# Side-chain swaps in a nanobody against an Imm32 family immunity protein

The target is an Imm32 family immunity protein from Xanthomonadaceae, or possibly one domain of it.

Target sequence: MTEISAIVEAVKLQYGNAGGAVASFIEIRDNGHEVVVGANRAGLLQLAVDLLVLADQGVKGSHVHIDEHSNADVAERALVLRLSDANEA

The site considered here spans helices, strands and their neighbouring loops, and offers a mixture of hydrophobic, polar and charged side chains. The binder is a 124-residue nanobody with three variable loops, CDR1, CDR2 and CDR3.

Starting binder: QVQLQESGGGLVQAGGSLRLSCAASGRTKSIYAMGWFRQAPGKEREFVAAIDWSSGETYDADSVKGRFAISRDNAKNTVYLQMNSLKPEDTAVYYCAAARGNYNLSTERVYYYWGQGTQVTVSS

A model of the two together, with the target as the first chain:
């Protein structure tokens, strides 16, 4: 867990609050048989941090919404990142 | 990116009141919740209060319960911290922060975006 926190802080320092940095772009497309999450590099790193924070700090039911009302620029389907079973190995 | 800008800090006498503001700009859709933390000289940064952005539900640290109230203005993407009955122990740099998910909002590590901080000084 300490190692996960270090990775998250490193990403935050490089891509977080830096003013004028490249904006994240995330889209979710649904073509009828698969859902595609597409993103620029900053968007991919933002998603990675969300997963790491969920794994490091989440409890059962912790979640992040990725949709047009929250974190996606385009969302044909809503996506939810959720910790379903805390402390699973 | 989300940028957070605090304002409203200053010098106030004990027993007085102050209202802090934090304006969010940029990609504010990425905000699930906003909170306030504070750091006094020589101490660890500590949780003060948080608000769930969509539901409006609020959370307060025990040390400020009944004295501080967090609130929001959705139209302005702004949260406020009303601080009443101020004590010298409330002297600190106050930071606004924003979380991207449904976490325990008292936990500093769940906040992705941070403001620069605003000084609050409570004199005896």
């Amino acid at each position: 867990m300490t190692e996960i926190s270090a990775i998250v802080e490193a990403v935050k320092l490089q891509y977080g609050n830096a003013g004028g940095a490249v904006a994240s772009f995330i889209e979710i497309r649904d073509n009828g048989h698969e859902v595609v999450v597409g993103a620029n590099r900053a968007g991919l790193l933002q998603l990675a941090v969300d997963l790491l924070v969920l794994a490091d700090q989440g409890v059962k039911g912790s979640h992040v919404h990725i949709d047009e009302h929250s974190n996606a620029d385009v969302a044909e389907r809503a996506l939810v990142l959720r910790l379903s079973d805390a402390n699973e190995a | 990116q989300v940028q957070l800008q605090e304002s409203g800090g200053g010098l106030v006498q004990a027993g007085g009141s102050l209202r802090l503001s934090c304006a969010a700009s940029g990609r504010t859709k990425s905000i699930y919740a906003m909170g306030w933390f504070r750091q006094a000289p020589g101490k660890e940064r500590e949780f003060v209060a948080a608000i769930d952005w969509s539901s409006g539900e609020t959370y307060d640290a025990d040390s400020v319960k009944g004295r501080f109230a967090i609130s929001r203005d959705n139209a302005k993407n702004t949260v406020y911290l009303q601080m009443n009955s101020l004590k010298p122990e409330d002297t600190a740099v106050y930071y606004c922060a924003a979380a991207r998910g449904n976490y325990n909002l008292s936990t500093e590590r769940v906040y992705y975006y941070w403001g620069q901080g605003t000084q609050v000084t409570v004199s005896s």

All structures and binding outcomes here come from computer prediction, not measurement. Residues are numbered sequentially along each chain, without an antibody numbering scheme. Each candidate is made from the best design so far, the incumbent, and compared with it. The first incumbent is the starting binder, which cannot be reliably placed on the target.

## Candidate 1

How does R109S + Y111W alter the interaction between binder and target?

Result: The predicted interaction is essentially unaltered. CDR3 loses a positive charge and gains a larger aromatic ring, but neither version docks convincingly. The starting binder remains the incumbent.

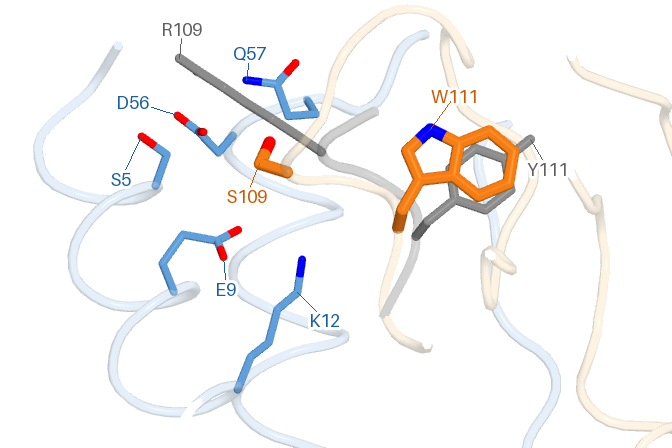
R109S + Y111W is shown near target Ser5, Lys12 and Gln57, with old side chains gray, new ones orange and target residues blue. The close-ups each come from a single predicted structure, whose polar contacts are dashed; a bond that most other predictions lack is treated as absent in the text.

## Candidate 2

Would S30L + Y103K likely compromise the binder's hold on the target?

Result: Yes, the predicted hold loosens. CDR1 trades a small hydroxyl side chain for a hydrophobic one, and CDR3 a ring for a flexible cation. With no dependable pose, contacts cannot explain the decline. Both swaps are dropped.

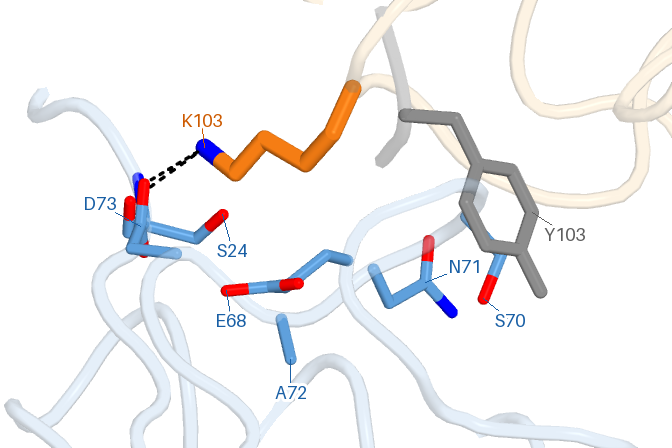
Y103K appears near target Glu68, Asn71 and Asp73, with the old binder overlaid on the new pose.

## Candidate 3

Is V110K + Y113K expected to enhance or reduce affinity?

Result: It is expected to reduce it. Lysines replace a branched hydrophobic residue and an aromatic one in CDR3, adding positive charge without establishing a binding position. The incumbent stays.

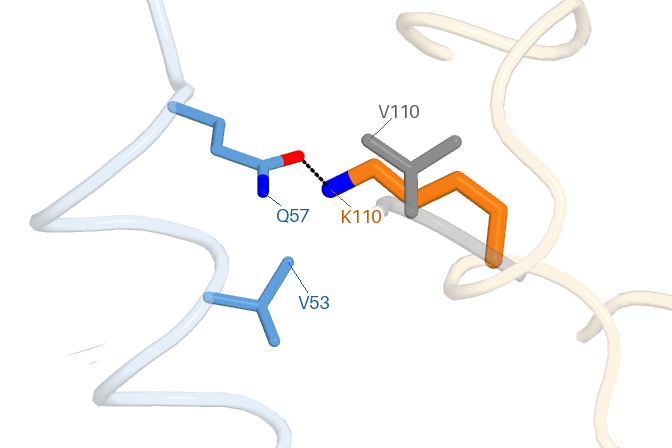
V110K is drawn with target Val53 and Gln57.

## Candidate 4

Which way does affinity move with S30Q + Y113T?

Result: Downward, in the prediction. Glutamine lengthens a polar side chain in CDR1, while threonine removes a CDR3 ring. Placement remains uncertain, and neither swap is kept.

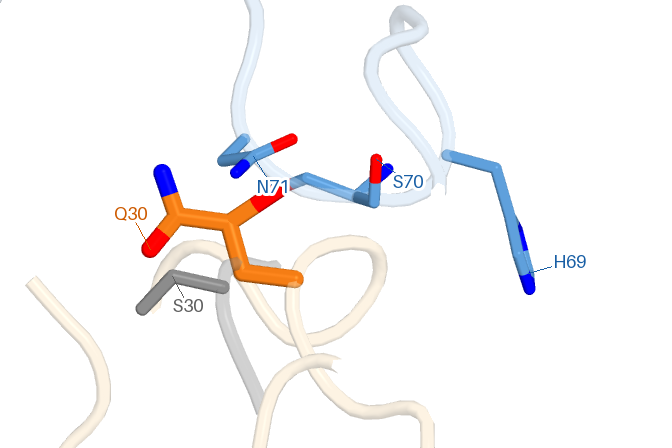
S30Q is shown beside target His69, Ser70 and Asn71.

## Candidate 5

What would you anticipate for binding with R100K + N102T?

Result: A predicted decline, so the pair is discarded. Both swaps look conservative in CDR3, though lysine offers fewer hydrogen-bond donors than arginine and threonine branches close to the backbone. No trustworthy contacts show which matters.

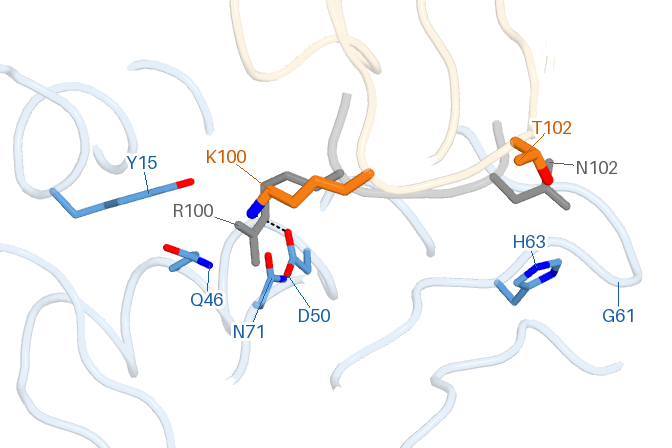
R100K + N102T appears with target Gln46, Asp50, His63 and Asn71.

## Candidate 6

Classify binding with R27Y + Y103L as increased, decreased or unchanged.

Result: Computed binding is decreased. CDR1 exchanges a positive charge for a ring, and CDR3 keeps a hydrophobic side chain but loses its flat aromatic face. The complex stays ill-defined, and the incumbent stands.

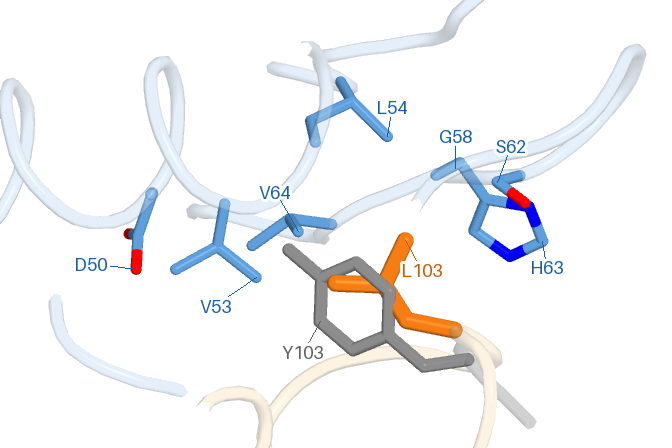
Y103L is drawn among target Val53, Leu54, Gly58 and Ser62.

## Candidate 7

How does N102G + R109N change the interaction?

Result: The modelled interaction is diminished. Glycine allows CDR3 more backbone freedom, and asparagine replaces a long cation with a short neutral amide. No clear pose emerges, and both swaps are set aside.

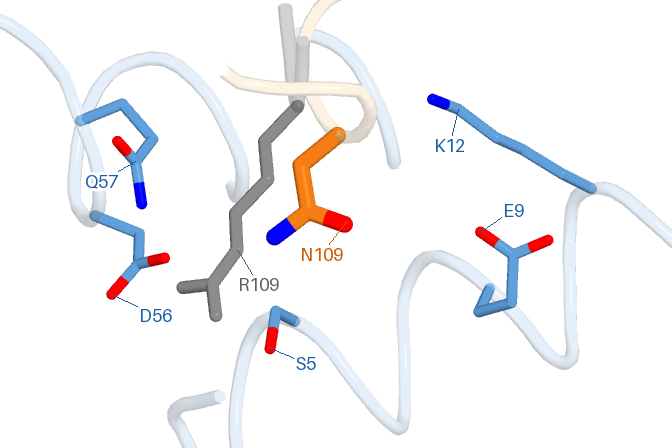
R109N is shown near target Ser5, Glu9, Lys12 and Gln57.

## Candidate 8

Would S30E + N102G likely loosen the binder's hold?

Result: Yes, a looser hold is predicted, and the incumbent remains. The CDR3 glycine now accompanies a negative charge in CDR1. Both pairs containing it fare worse, which could reflect a floppier loop, but it is never tested alone.

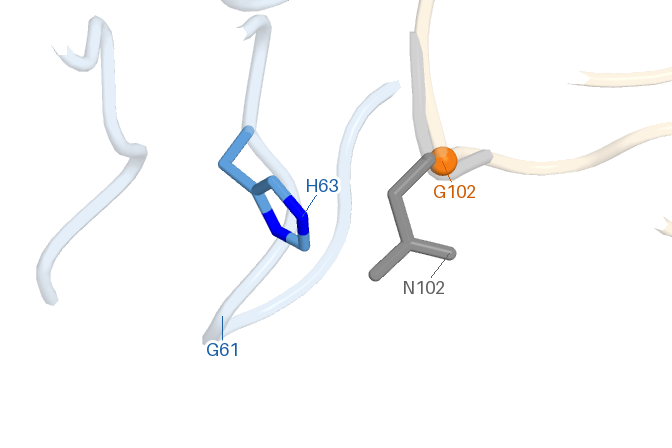
N102G appears beside target Gly61 and His63.

## Candidate 9

Should K29R + Y111N be affinity-enhancing or affinity-reducing?

Result: It is expected to be reducing. CDR1 keeps its charge, while a CDR3 ring gives way to a small amide. Neither version has contacts reliable enough to explain the difference, and the swaps are dropped.

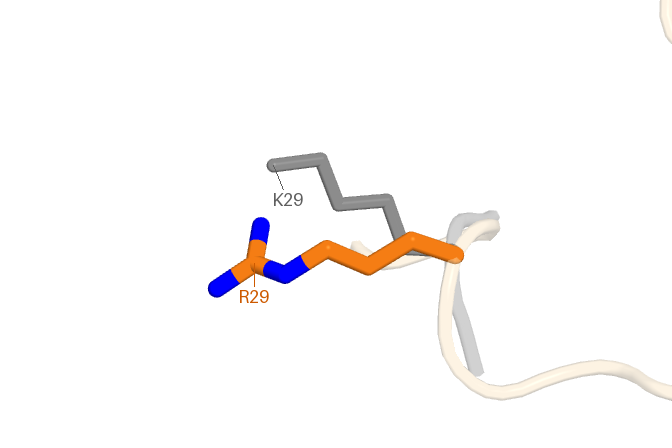
K29R is shown with the old binder overlaid on the new pose and no target residue close enough to draw.

## Candidate 10

In which direction does K29N + Y111Q take affinity?

Result: Predicted affinity falls. Neutral amides replace the CDR1 lysine and the CDR3 tyrosine, and the binder still finds no definite position. The incumbent is retained.

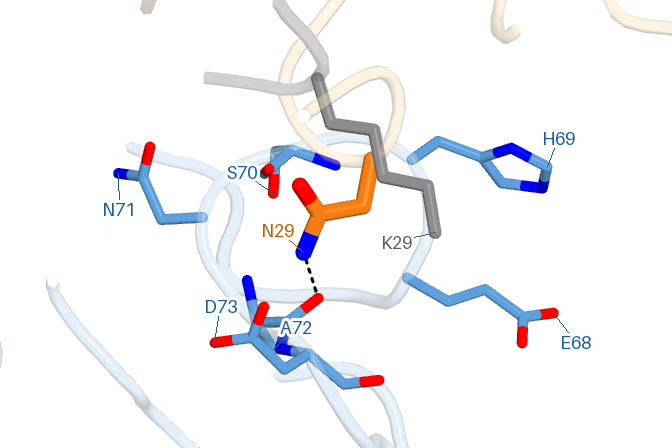
K29N is drawn along the target loop from Glu68 to Asp73.

## Candidate 11

If you tried N102S + V110L, what would you expect for binding?

Result: A decline, as computed. One CDR3 side chain shrinks and stays polar, while the other grows and stays hydrophobic. Docking is too uncertain to supply a reason, and neither swap carries forward.

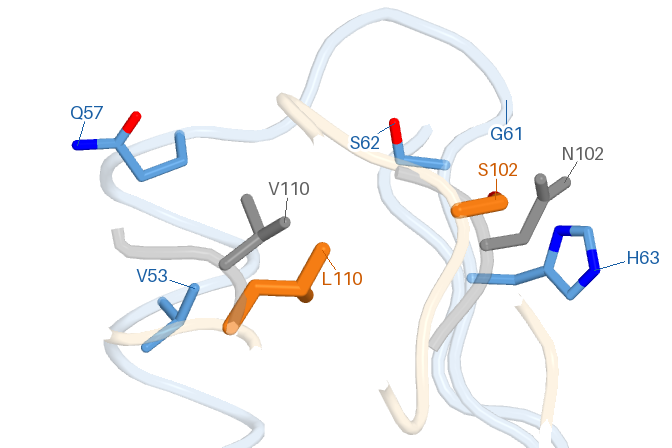
N102S + V110L appears with target Val53, Gln57, Ser62 and His63.

## Candidate 12

Is binding increased, decreased or unchanged by Y111T + Y112S?

Result: Decreased, in the model, so the incumbent stays. Adjacent CDR3 tyrosines become small hydroxyl-bearing residues. Losing aromatic surface may hurt, although no dependable contacts confirm this.

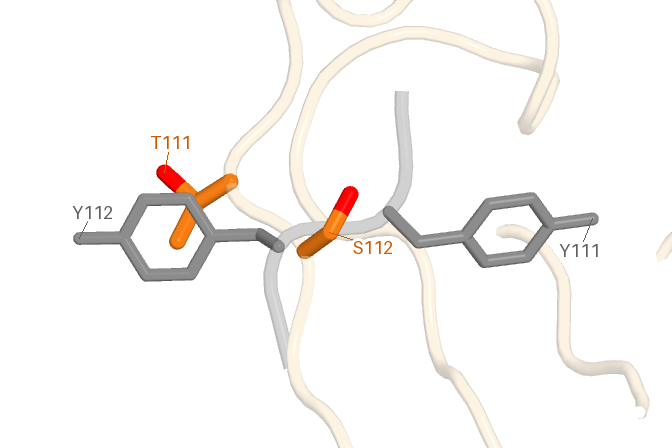
Y111T + Y112S is shown with the old binder overlaid on the new pose and no target residue within drawing range.

## Candidate 13

How does R27A affect the interaction?

Result: The predicted interaction weakens, and the swap is dropped. As a lone change, it suggests that the arginine's charge or reach is useful in CDR1, consistent with the earlier pair containing R27Y. No partner can be identified at this stage.

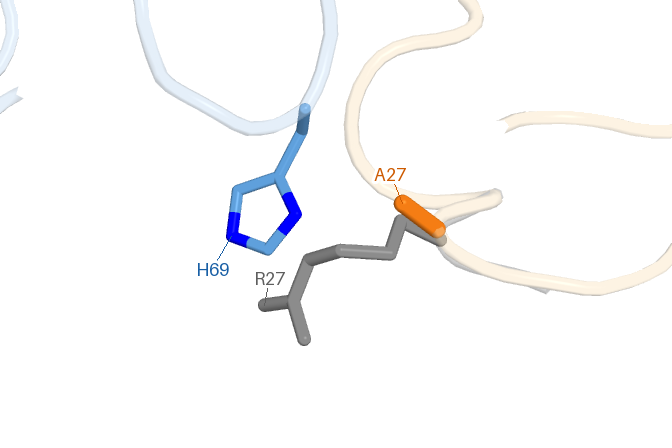
R27A appears near target His69, with the old binder overlaid on the new pose.

## Candidate 14

Is Y112E + Y113W likely to compromise the hold on the target?

Result: Yes, the computed hold slackens. One CDR3 tyrosine becomes acidic and its neighbour becomes bulkier. The pose is unresolved, so the cause is too. The starting binder remains the incumbent.

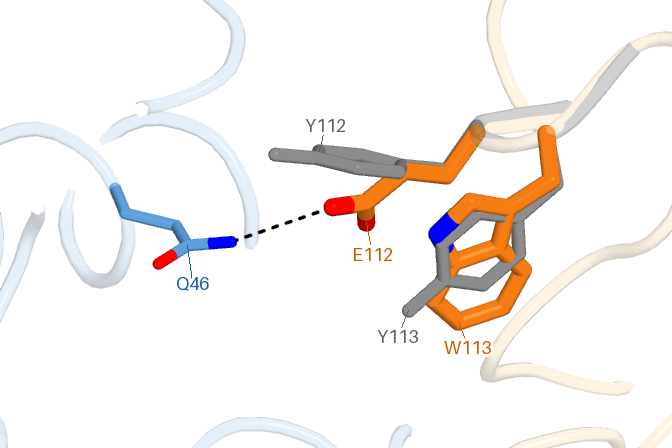
Y112E + Y113W is drawn near target Gln46, with the old binder overlaid on the new pose.

## Candidate 15

Would you expect T107N to enhance or reduce affinity?

Result: It is expected to enhance it greatly. With threonine at this CDR3 position the binder has no settled placement; with asparagine it docks, and Asn107 hydrogen-bonds to target Gln57.

Asparagine's amide reaches farther than threonine's hydroxyl and can both donate and accept hydrogen bonds, which suits a glutamine partner. That bond plausibly helps anchor the loop, though a change in loop shape could also contribute. T107N becomes the incumbent.

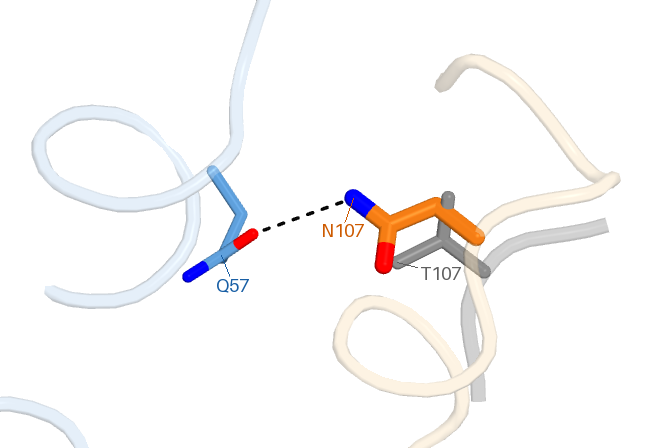
T107N is shown with target Gln57.

## Candidate 16

Where does affinity go with W53R + L105Y?

Result: Upward, by prediction. Neither binder position 53 in CDR2 nor 105 in CDR3 touches the target consistently, before or after. The gains lie elsewhere: binder Tyr32 now hydrogen-bonds to target His63 and rests against His65, while binder Tyr112 hydrogen-bonds to target Gln46.

The effect therefore seems indirect, perhaps through the way the loops sit, and cannot be assigned to either swap. Both join T107N in the incumbent.

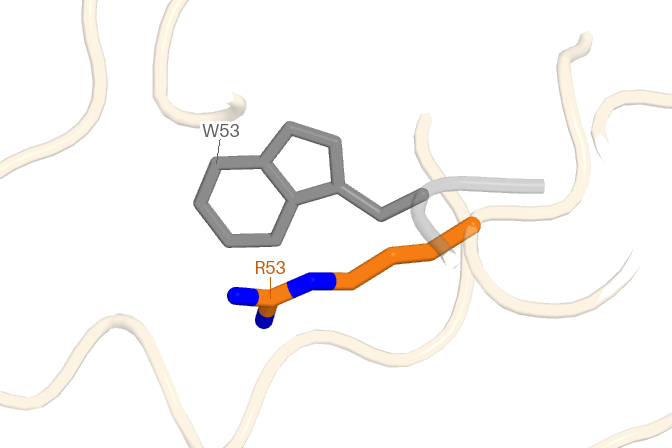
W53R is shown with no target residue near enough to draw.

## Candidate 17

What binding outcome would you anticipate from N102H + N104D?

Result: A predicted improvement. In CDR3, His102 does what Asn102 did: its backbone hydrogen-bonds to target Ser62 and to the backbone of His63, and it lies against His63. Binder Asp104, like the asparagine before it, only grazes target Val59.

Elsewhere, the backbone of binder Tyr112 gains a hydrogen bond to target Lys12. Tyr112 loses its hydrogen bond and packing with target Gln46, and binder Arg109 loses a hydrogen bond to target Ser5. These exchanges do not clearly explain the gain. A histidine ring might fit His63 more snugly, but neither swap is isolated. Both are carried forward.

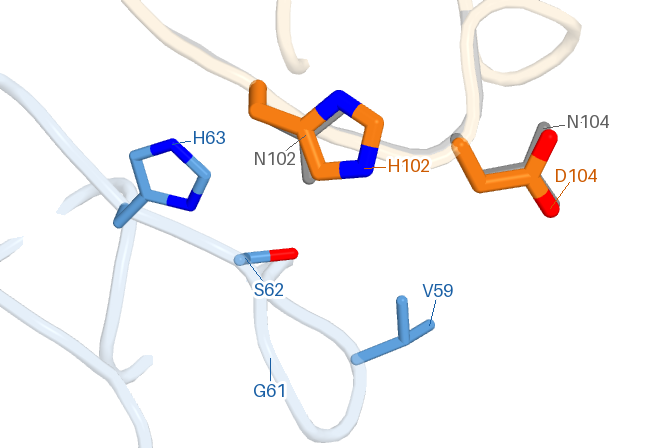
N102H + N104D appears beside target Val59, Gly61, Ser62 and His63.

## Candidate 18

Classify the effect of H102L + Y103D on binding.

Result: Predicted binding is sharply decreased, and the binder no longer has a reliable pose. In the incumbent, His102 lies along the target strand at Ser62 and His63, while Tyr103 nestles against target Val53, Leu54, Gly58 and Ser62.

Leucine could in principle keep the backbone bonds, but a short, charged aspartate is a poor match for that largely nonpolar patch. Losing the tyrosine is thus a plausible cause, although the swaps are not tested separately. The incumbent stays.

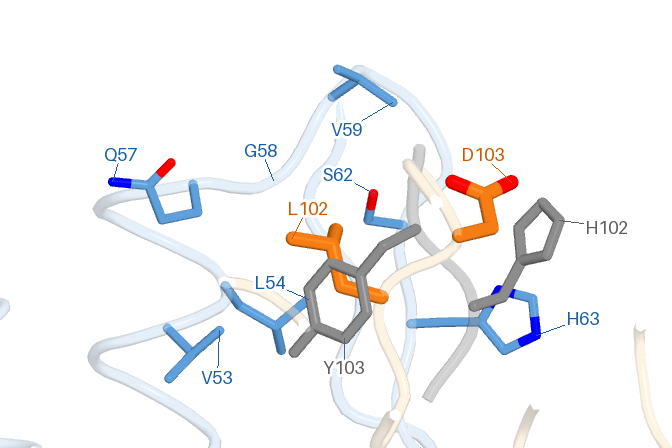
H102L + Y103D is overlaid on the earlier design's pose, near target Val53, Leu54, Ser62 and His63.

## The best design

Candidate 17 is the overall best, carrying W53R + N102H + N104D + L105Y + T107N. It is predicted to bind far better than the starting binder, with a confidently modelled interface.

Final binder: QVQLQESGGGLVQAGGSLRLSCAASGRTKSIYAMGWFRQAPGKEREFVAAIDRSSGETYDADSVKGRFAISRDNAKNTVYLQMNSLKPEDTAVYYCAAARGHYDYSNERVYYYWGQGTQVTVSS

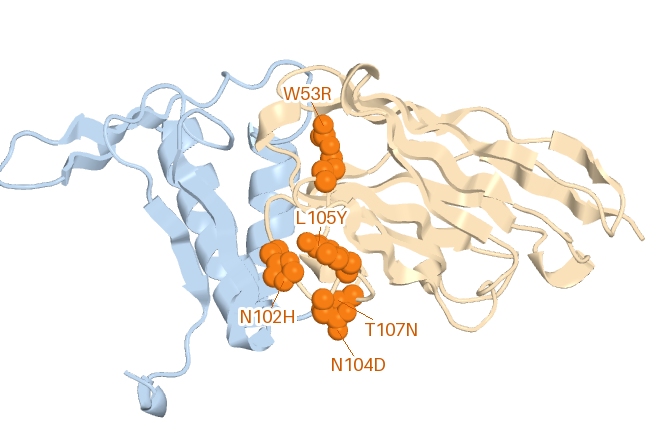
The final complex shows the target in pale blue, the binder in pale orange and side chains differing from the start as orange spheres.

## What the predictions favor for this target

In CDR3, the predictions favor an amide at binder position 107 to pair with target Gln57, the only gain traced to a single swap. Binder Arg109 also leans on Gln57. Position 102, histidine in the best design, needs to set its backbone against the target strand at Ser62 and His63. Beside it, an aromatic ring at 103 suits the patch around target Val53 and Leu54.

Binder Arg100 forms a salt bridge with target Asp50, hydrogen-bonds to Asn71 and contacts Gln46. Binder Tyr112 supplies a broad surface against target Lys12, Gly16 and Val49.

In CDR1, the modelled interface favors long cations and hydrogen-bonding groups. Binder Arg27 forms a salt bridge with target Asp73 and bonds to the backbone of Ala72, while binder Lys29 bonds to the backbones of target Glu68 and Ala72. Binder Ser30 pairs with target Asn71, and binder Tyr32 engages target His63 and His65.

The predictions argue against removing Arg27, putting a charge at 103, or replacing the rings at 111 to 113 with polar or charged side chains. Apart from R27A, those warnings rest on paired swaps, most made before the binder had a definite pose.